Interviewer: An arginine sits midway along a helical stretch of the target, a Cro/CI family transcriptional regulator from Pseudomonadota. The binder facing it is a minibinder of 81 residues.

Target sequence: MDKLLTYLNGLPKAERQDFVARCGTSEGYLRKAISMGQRIGEGLCIAIDRESGAAVRCEDIRPDVDWIYLRAPTAAQPKEQAHG

Starting binder: SRRDSRTVSRFFDQAFAQLEAVEAEKDAKRRQGLADKLEKLLAKIRRRAAKSSGKFRKNLLIVANNFQLMLDETLAEAAAQ

Predicted structure:
Amino acid sequence: MDKLLTYLNGLPKAERQDFVARCGTSEGYLRKAISMGQRIGEGLCIAIDRESGAAVRCEDIRPDVDWIYLRAPTAAQPKEQAHG
Amino acid sequence: SRRDSRTVSRFFDQAFAQLEAVEAEKDAKRRQGLADKLEKLLAKIRRRAAKSSGKFRKNLLIVANNFQLMLDETLAEAAAQ
């Protein structure tokens, strides 16, 4: 969450407003979630990662989620290779 | 705690509304009065943080620091116009 806050505060206001709109959220919601220490949903985490150009990664926002598993091919995914 | 979370939420909502009022006000004198009101709220939040510890203190300081930065940004933007 610290990285997300730093990223938001580093954007010029117009770019910040565009960023939150592209994520499908509002600045108010996002800043409140940060201030409350609330969990940001996985869908919004993905949007933030994508729309920030990976400047803020899903792992930076929700380290409790197994993002590596989710990024692996999901259909017919065999047991993951024993070595990463 | 749930009580602590409600307190942080109320402070956030109050500060957010006051910042939006500063942003919307075009008259420089009225805008400064609204900015002074927000500064007083931020000071109140910091005083409460000084009496607090742990996550609650941290979250109160995040609110106060964030709204101070956004207020400074808003006033600087207004002065450039």
């Amino acid at each position: 969450m610290d990285k997300l806050l730093t990223y938001l505060n580093g954007l010029p206001k117009a770019e910040r407003q565009d960023f939150v709109a592209r994520c499908g959220t509002s600045e108010g919601y996002l800043r409140k979630a940060i201030s409350m220490g609330q969990r940001i949903g996985e869908g919004l985490c993905i949007a933030i990662d994508r729309e920030s150009g990976a400047a803020v990664r899903c792992e930076d926002i929700r380290p409790d989620v197994d993002w590596i598993y989710l990024r692996a091919p999901t259909a017919a995914q065999p047991k993951e290779q024993a070595h990463g | 705690s749930r009580r602590d979370s409600r307190t942080v939420s109320r402070f956030f909502d109050q500060a957010f509304a006051q910042l939006e009022a500063v942003e919307a006000e075009k008259d420089a004198k009225r805008r400064q009065g609204l900015a002074d009101k927000l500064e007083k709220l931020l000071a109140k939040i910091r005083r409460r943080a000084a009496k607090s510890s742990g996550k609650f203190r941290k979250n109160l300081l995040i609110v106060a620091n964030n709204f101070q930065l956004m207020l400074d940004e808003t006033l600087a933007e207004a002065a450039a116009q």

How do they meet?

Designer: That arginine is R31. The binder's first and third helices lie against it and the surrounding surface. All structures and binding outcomes here are computed, not measured. Each step is compared with the working design, the best so far.

Interviewer: Binder D13 forms a salt bridge with target K32. Judge D13A: does predicted binding drop?

Designer: Yes, steeply. No reliable bound arrangement emerges. Alanine cannot pair with lysine, so that charge pair probably anchors the first helix.

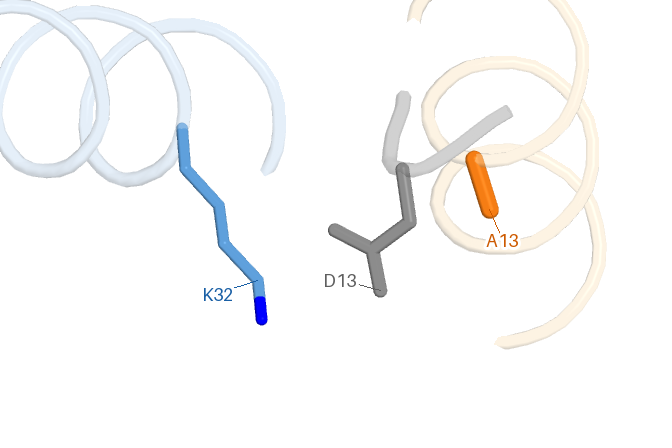
D13A near target K32, with the old side chain gray, the new one orange and target residues blue. Throughout, dashed lines are the polar contacts of just the one model drawn; the discussion ignores those that don't recur across predictions.

Interviewer: Binder L69 rests against target N9. Will L69R let the binder engage more strongly?

Designer: No, far less strongly in the prediction, with no convincing placement. Arginine may be repelled by the target's nearby positive charges.

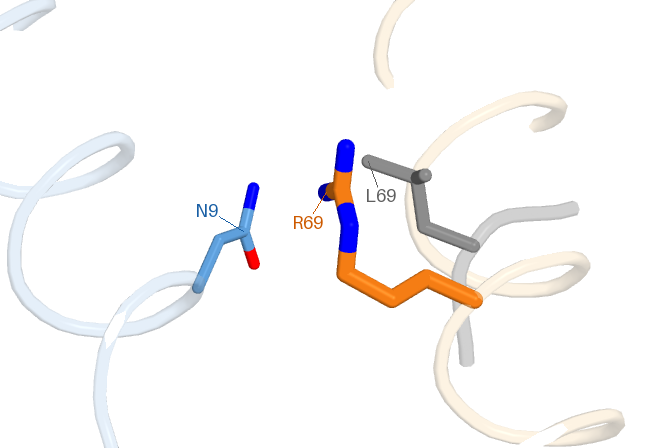
L69R beside target N9.

Interviewer: Binder F16 lies on target G28. What's the verdict on F16L?

Designer: Unfavourable, with weaker predicted binding. Leucine keeps no stable contact. Its branched shape may fit poorly here, though the contacts don't establish that.

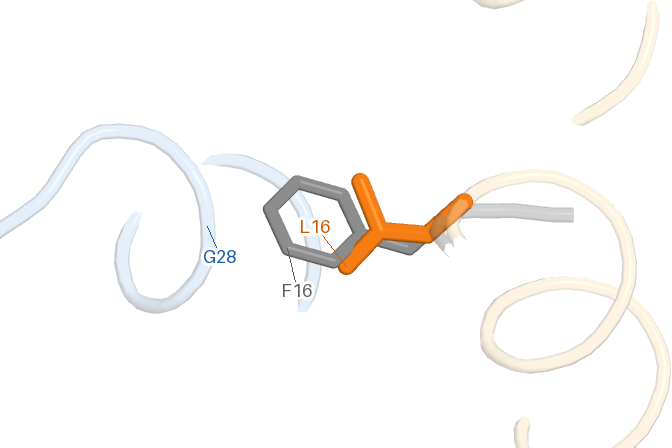
F16L beside target G28.

Interviewer: Binder I62 sits against target S35. Say what I62S does to the interaction.

Designer: It loosens the modelled interaction greatly, leaving the docking uncertain. Small, polar serine probably cannot fill the space that isoleucine occupies.

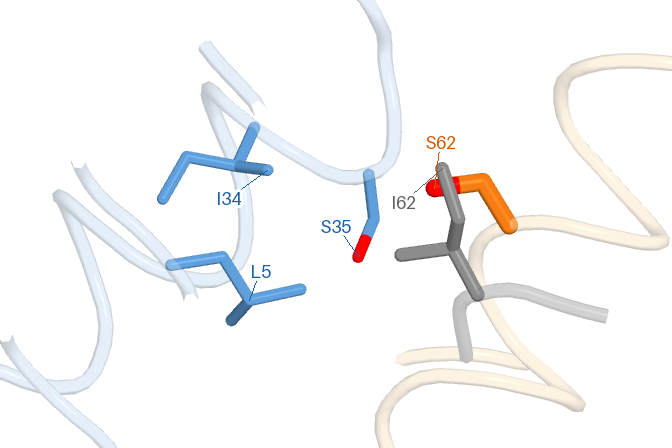
I62S with target L5, I34 and S35.

Interviewer: Binder S9 hydrogen-bonds to target K32 and touches M36. Is S9L predicted to improve on the working design?

Designer: No, it's a long way backward, with no trustworthy complex. Leucine lacks the hydroxyl and adds bulk, which this version of the interface apparently cannot absorb.

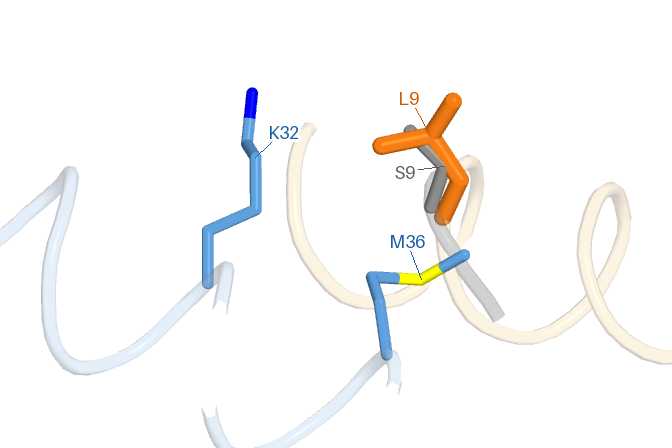
S9L with target K32 and M36.

Interviewer: Binder F12 packs against target R31 and K32. Does predicted binding drop with F12M?

Designer: Yes, sharply, and the binder finds no clear position. A flat ring can cover the hydrocarbon stems of arginine and lysine, and flexible methionine probably covers them less well.

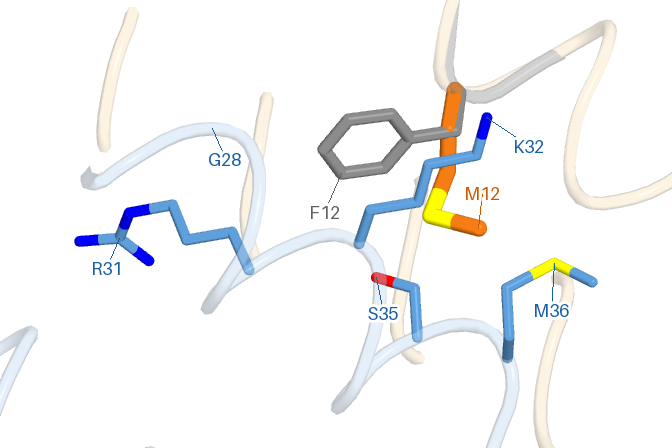
F12M laid onto the earlier design's pose, with target G28, R31, K32, S35 and M36.

Interviewer: Binder E23 pairs with target K13. Will E23K strengthen engagement?

Designer: No, predicted binding weakens. The new lysine has no lasting contact, although binder N66 gains a hydrogen bond to target R31. Turning attraction into repulsion is the likely cost.

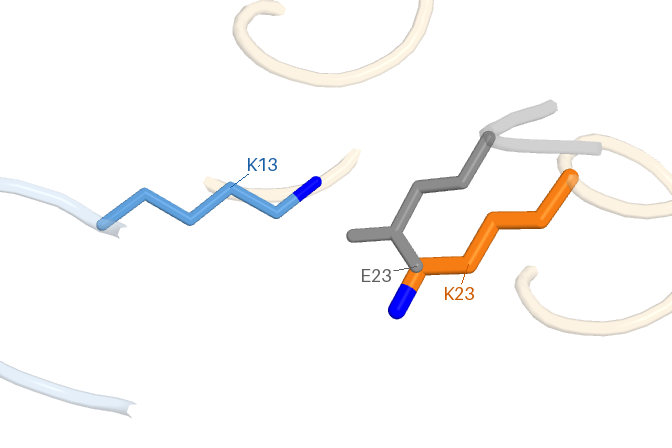
E23K near target K13.

Interviewer: Binder E73 makes a salt bridge with target R16. What's the verdict on E73S?

Designer: Very unfavourable for predicted binding, with no dependable docking. Serine has neither the charge nor the reach to replace that bridge.

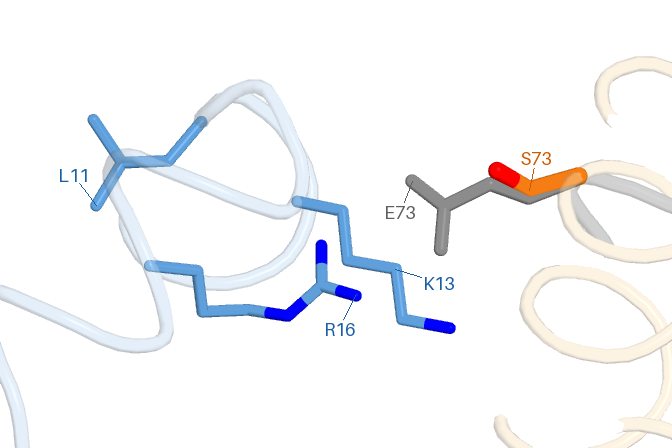
E73S laid onto the earlier design's pose, with target L11, K13 and R16.

Interviewer: Binder M70 leans on target R31. What does M70Q do?

Designer: It loosens the predicted interaction. Glutamine only grazes target E27 and R31. Binder N66 gains a hydrogen bond to R31, but binder E23 loses its bridge to K13. Methionine's nonpolar chain probably suits the arginine's stem better.

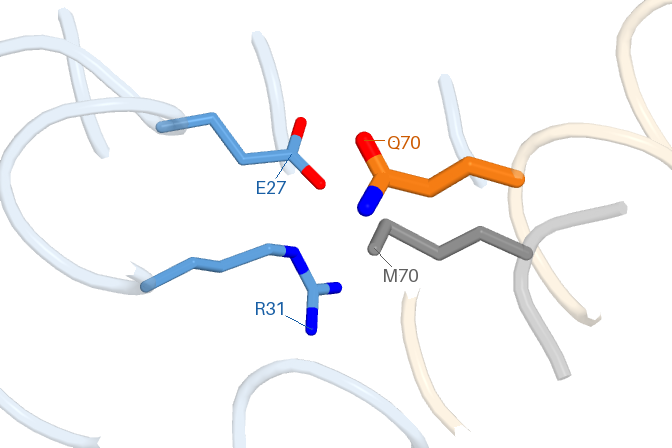
M70Q with target E27 and R31.

Interviewer: Back to binder F12, on target R31 and K32. Is F12I an improvement?

Designer: No, a large predicted setback, without a credible bound position. Neither isoleucine nor methionine substitutes, suggesting that the ring's size and shape matter beyond hydrophobicity.

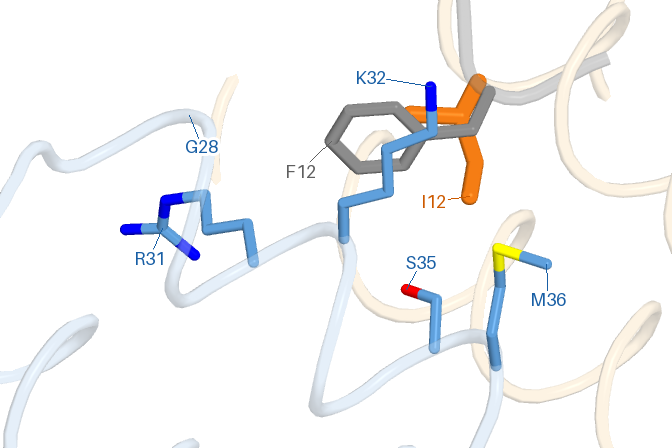
F12I with target G28, R31, K32, S35 and M36.

Interviewer: Now judge F16A, at the binder ring covering target G28. Does predicted binding drop?

Designer: No, it climbs, and F16A enters the working design. Alanine has no stable contact, while binder N66 gains a hydrogen bond to target R31. That bond also appears in weaker variants, so it isn't a sufficient explanation. Perhaps alanine lets the helices settle in a way that bulkier phenylalanine and leucine don't.

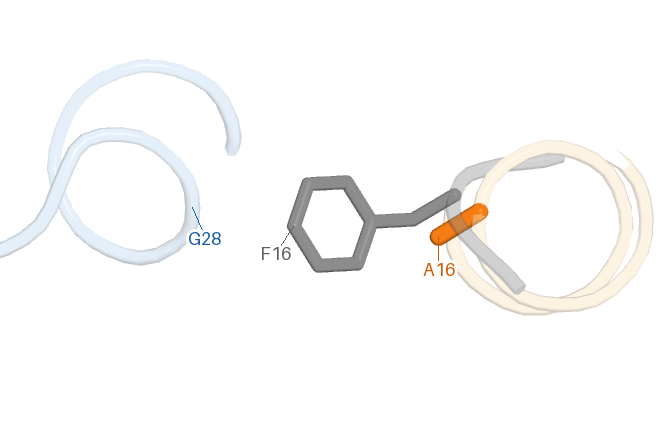
F16A beside target G28.

Interviewer: Will E73D, at the binder's bridge to target R16, give stronger engagement?

Designer: No, much weaker in the model, with the placement unresolved. Aspartate keeps the charge but is one carbon shorter, so reach appears essential.

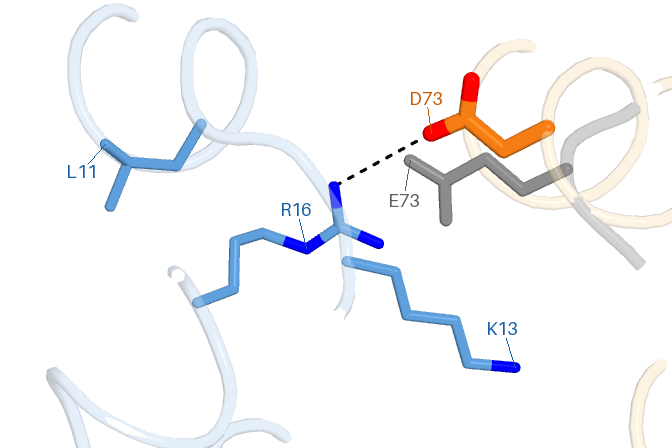
E73D with target L11, K13 and R16.

Interviewer: Binder N59 touches target S35 and hydrogen-bonds to its backbone. Your verdict on N59E?

Designer: Strongly unfavourable: predicted binding falls, and no well-defined complex forms. Backbone carbonyls at a helix end favour hydrogen-bond donors, and charged glutamate's side chain cannot donate.

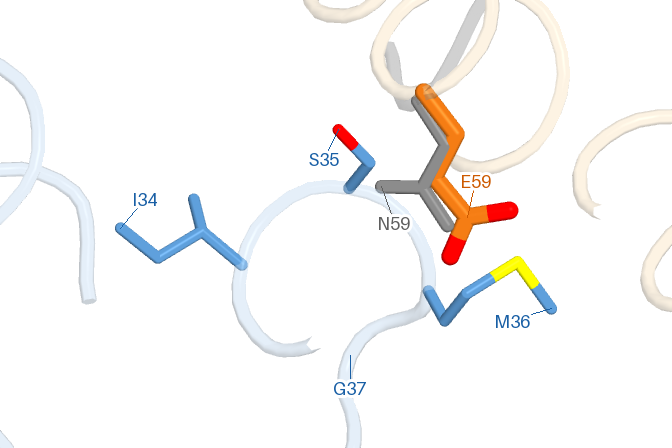
N59E with target I34, S35, M36 and G37.

Interviewer: And what does N59Q do, at that same contact with target S35?

Designer: It tightens the predicted interaction and is kept alongside F16A. Glutamine hydrogen-bonds to the backbone of target S35 and M36, although binder N66 loses its bond to R31. Glutamine matches glutamate in length, so the useful combination seems to be reach plus a neutral amide.

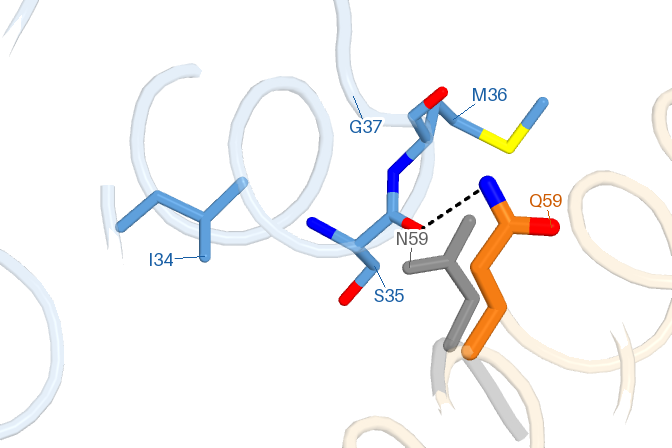
N59Q with target I34, S35, M36 and G37.

Interviewer: Binder S5 just brushes target M36. Is S5Y predicted to do better?

Designer: No, roughly equal, so serine stays. Tyrosine packs against M36 and hydrogen-bonds to target Q38, but these contacts at the edge apparently add little.

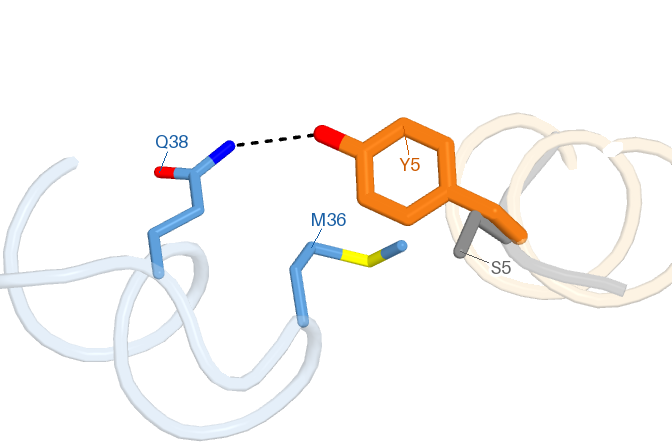
S5Y with target M36 and Q38.

Interviewer: Binder N66 hydrogen-bonds to target N9. Does predicted binding drop with N66S?

Designer: No, it rises, and N66S joins the working design. Serine both hydrogen-bonds to target R31 and nestles against it. The smaller side chain may make room for the arginine while offering it an oxygen.

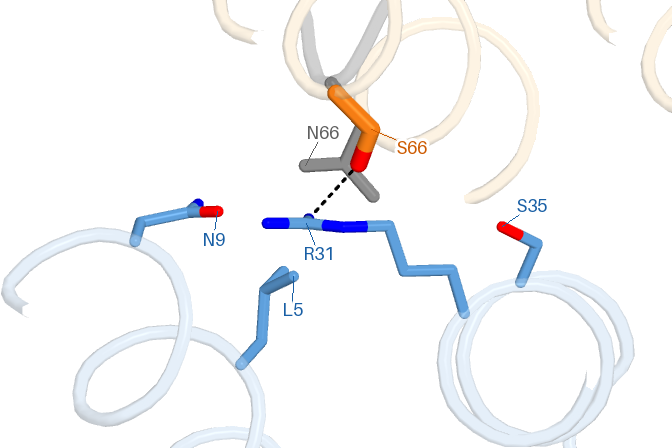
N66S with target L5, N9, R31 and S35.

Interviewer: Binder S9 still bonds to target K32 and touches M36. Will S9L strengthen engagement on this background?

Designer: No, predicted binding is about the same, so it isn't kept. Leucine trades the hydrogen bond for packing against K32 and M36. The mutation that was so costly earlier is now tolerated, perhaps because the interface is better supported elsewhere. No single retained mutation can be credited.

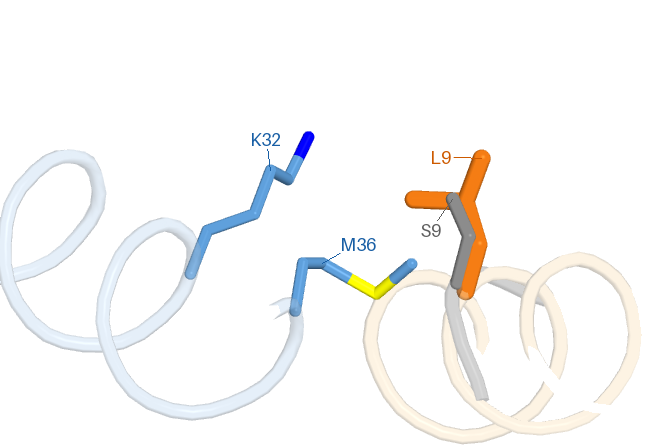
S9L on the updated binder, with target K32 and M36.

Interviewer: Binder Q59 bonds to the backbone of target S35. What's the verdict on Q59E?

Designer: Unfavourable, with weaker predicted binding. Glutamate only skims target S35, M36 and G37, and binder S66 stops packing against R31. With the shape nearly unchanged, this again points to a need for a neutral donor.

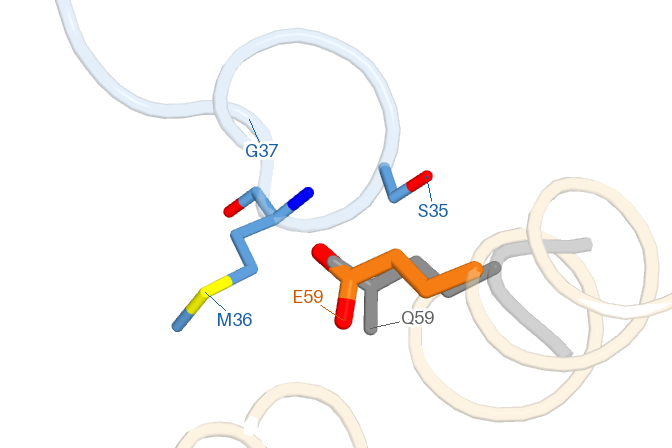
Q59E with target S35, M36 and G37.

Interviewer: Binder K58 forms a salt bridge with target D2. Say what K58E does.

Designer: Nothing notable; the predicted interaction holds, and lysine stays. Glutamate makes no persistent contact, and binder S66 loses its packing on target R31. The bridge to D2 seems dispensable, perhaps because it is peripheral.

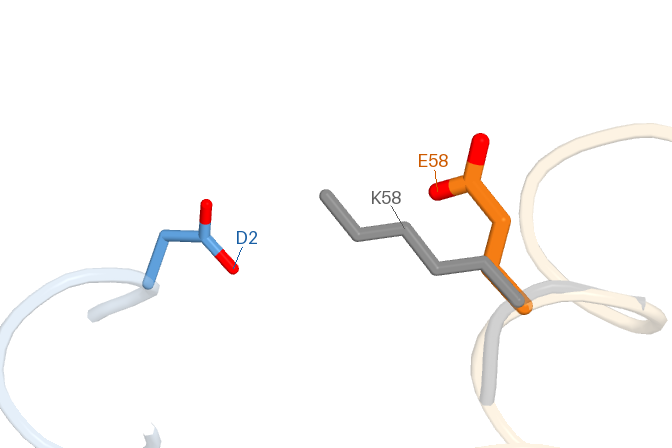
K58E near target D2.

Interviewer: Which design comes out best?

Designer: F16A+N59Q+N66S. It is predicted to bind far better than the start, with a confidently modelled interface.

Final binder: SRRDSRTVSRFFDQAAAQLEAVEAEKDAKRRQGLADKLEKLLAKIRRRAAKSSGKFRKQLLIVANSFQLMLDETLAEAAAQ

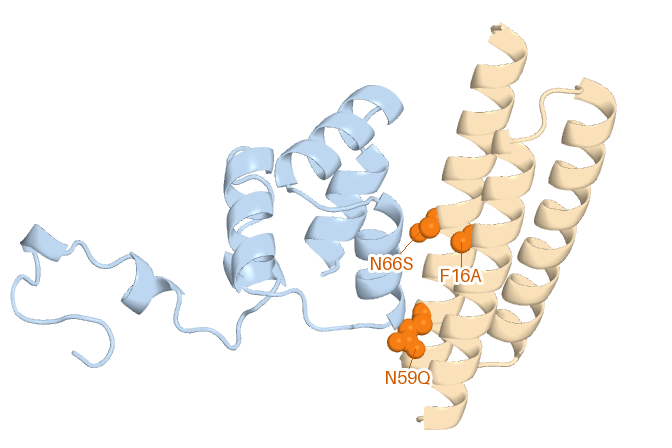
The whole final complex, with the target pale blue, the binder pale orange and side chains that differ from the start as orange spheres.

Interviewer: What does this target want from a binder?

Designer: The predictions favour acids facing its positive residues: binder D13 for target K32, and full-length E73 for R16. Binder E77 also pairs with target K13, though no step tests it. They favour nonpolar packing too, with aromatic F12 over target R31 and K32, I62 against L5 and S35, L69 against N9, and M70 against R31.

On the binder, position 16 does best with small alanine, 59 with glutamine reaching the target backbone, and 66 with serine beside target R31. Positions 5 and 58 look more forgiving, while tolerance at 9 depends on the background.

The predictions argue against positive charge at binder positions 23 and 69, an acid at 59, a shorter side chain at 73, polar replacements at 62 and 70, and losing the ring at 12 or the acid at 13.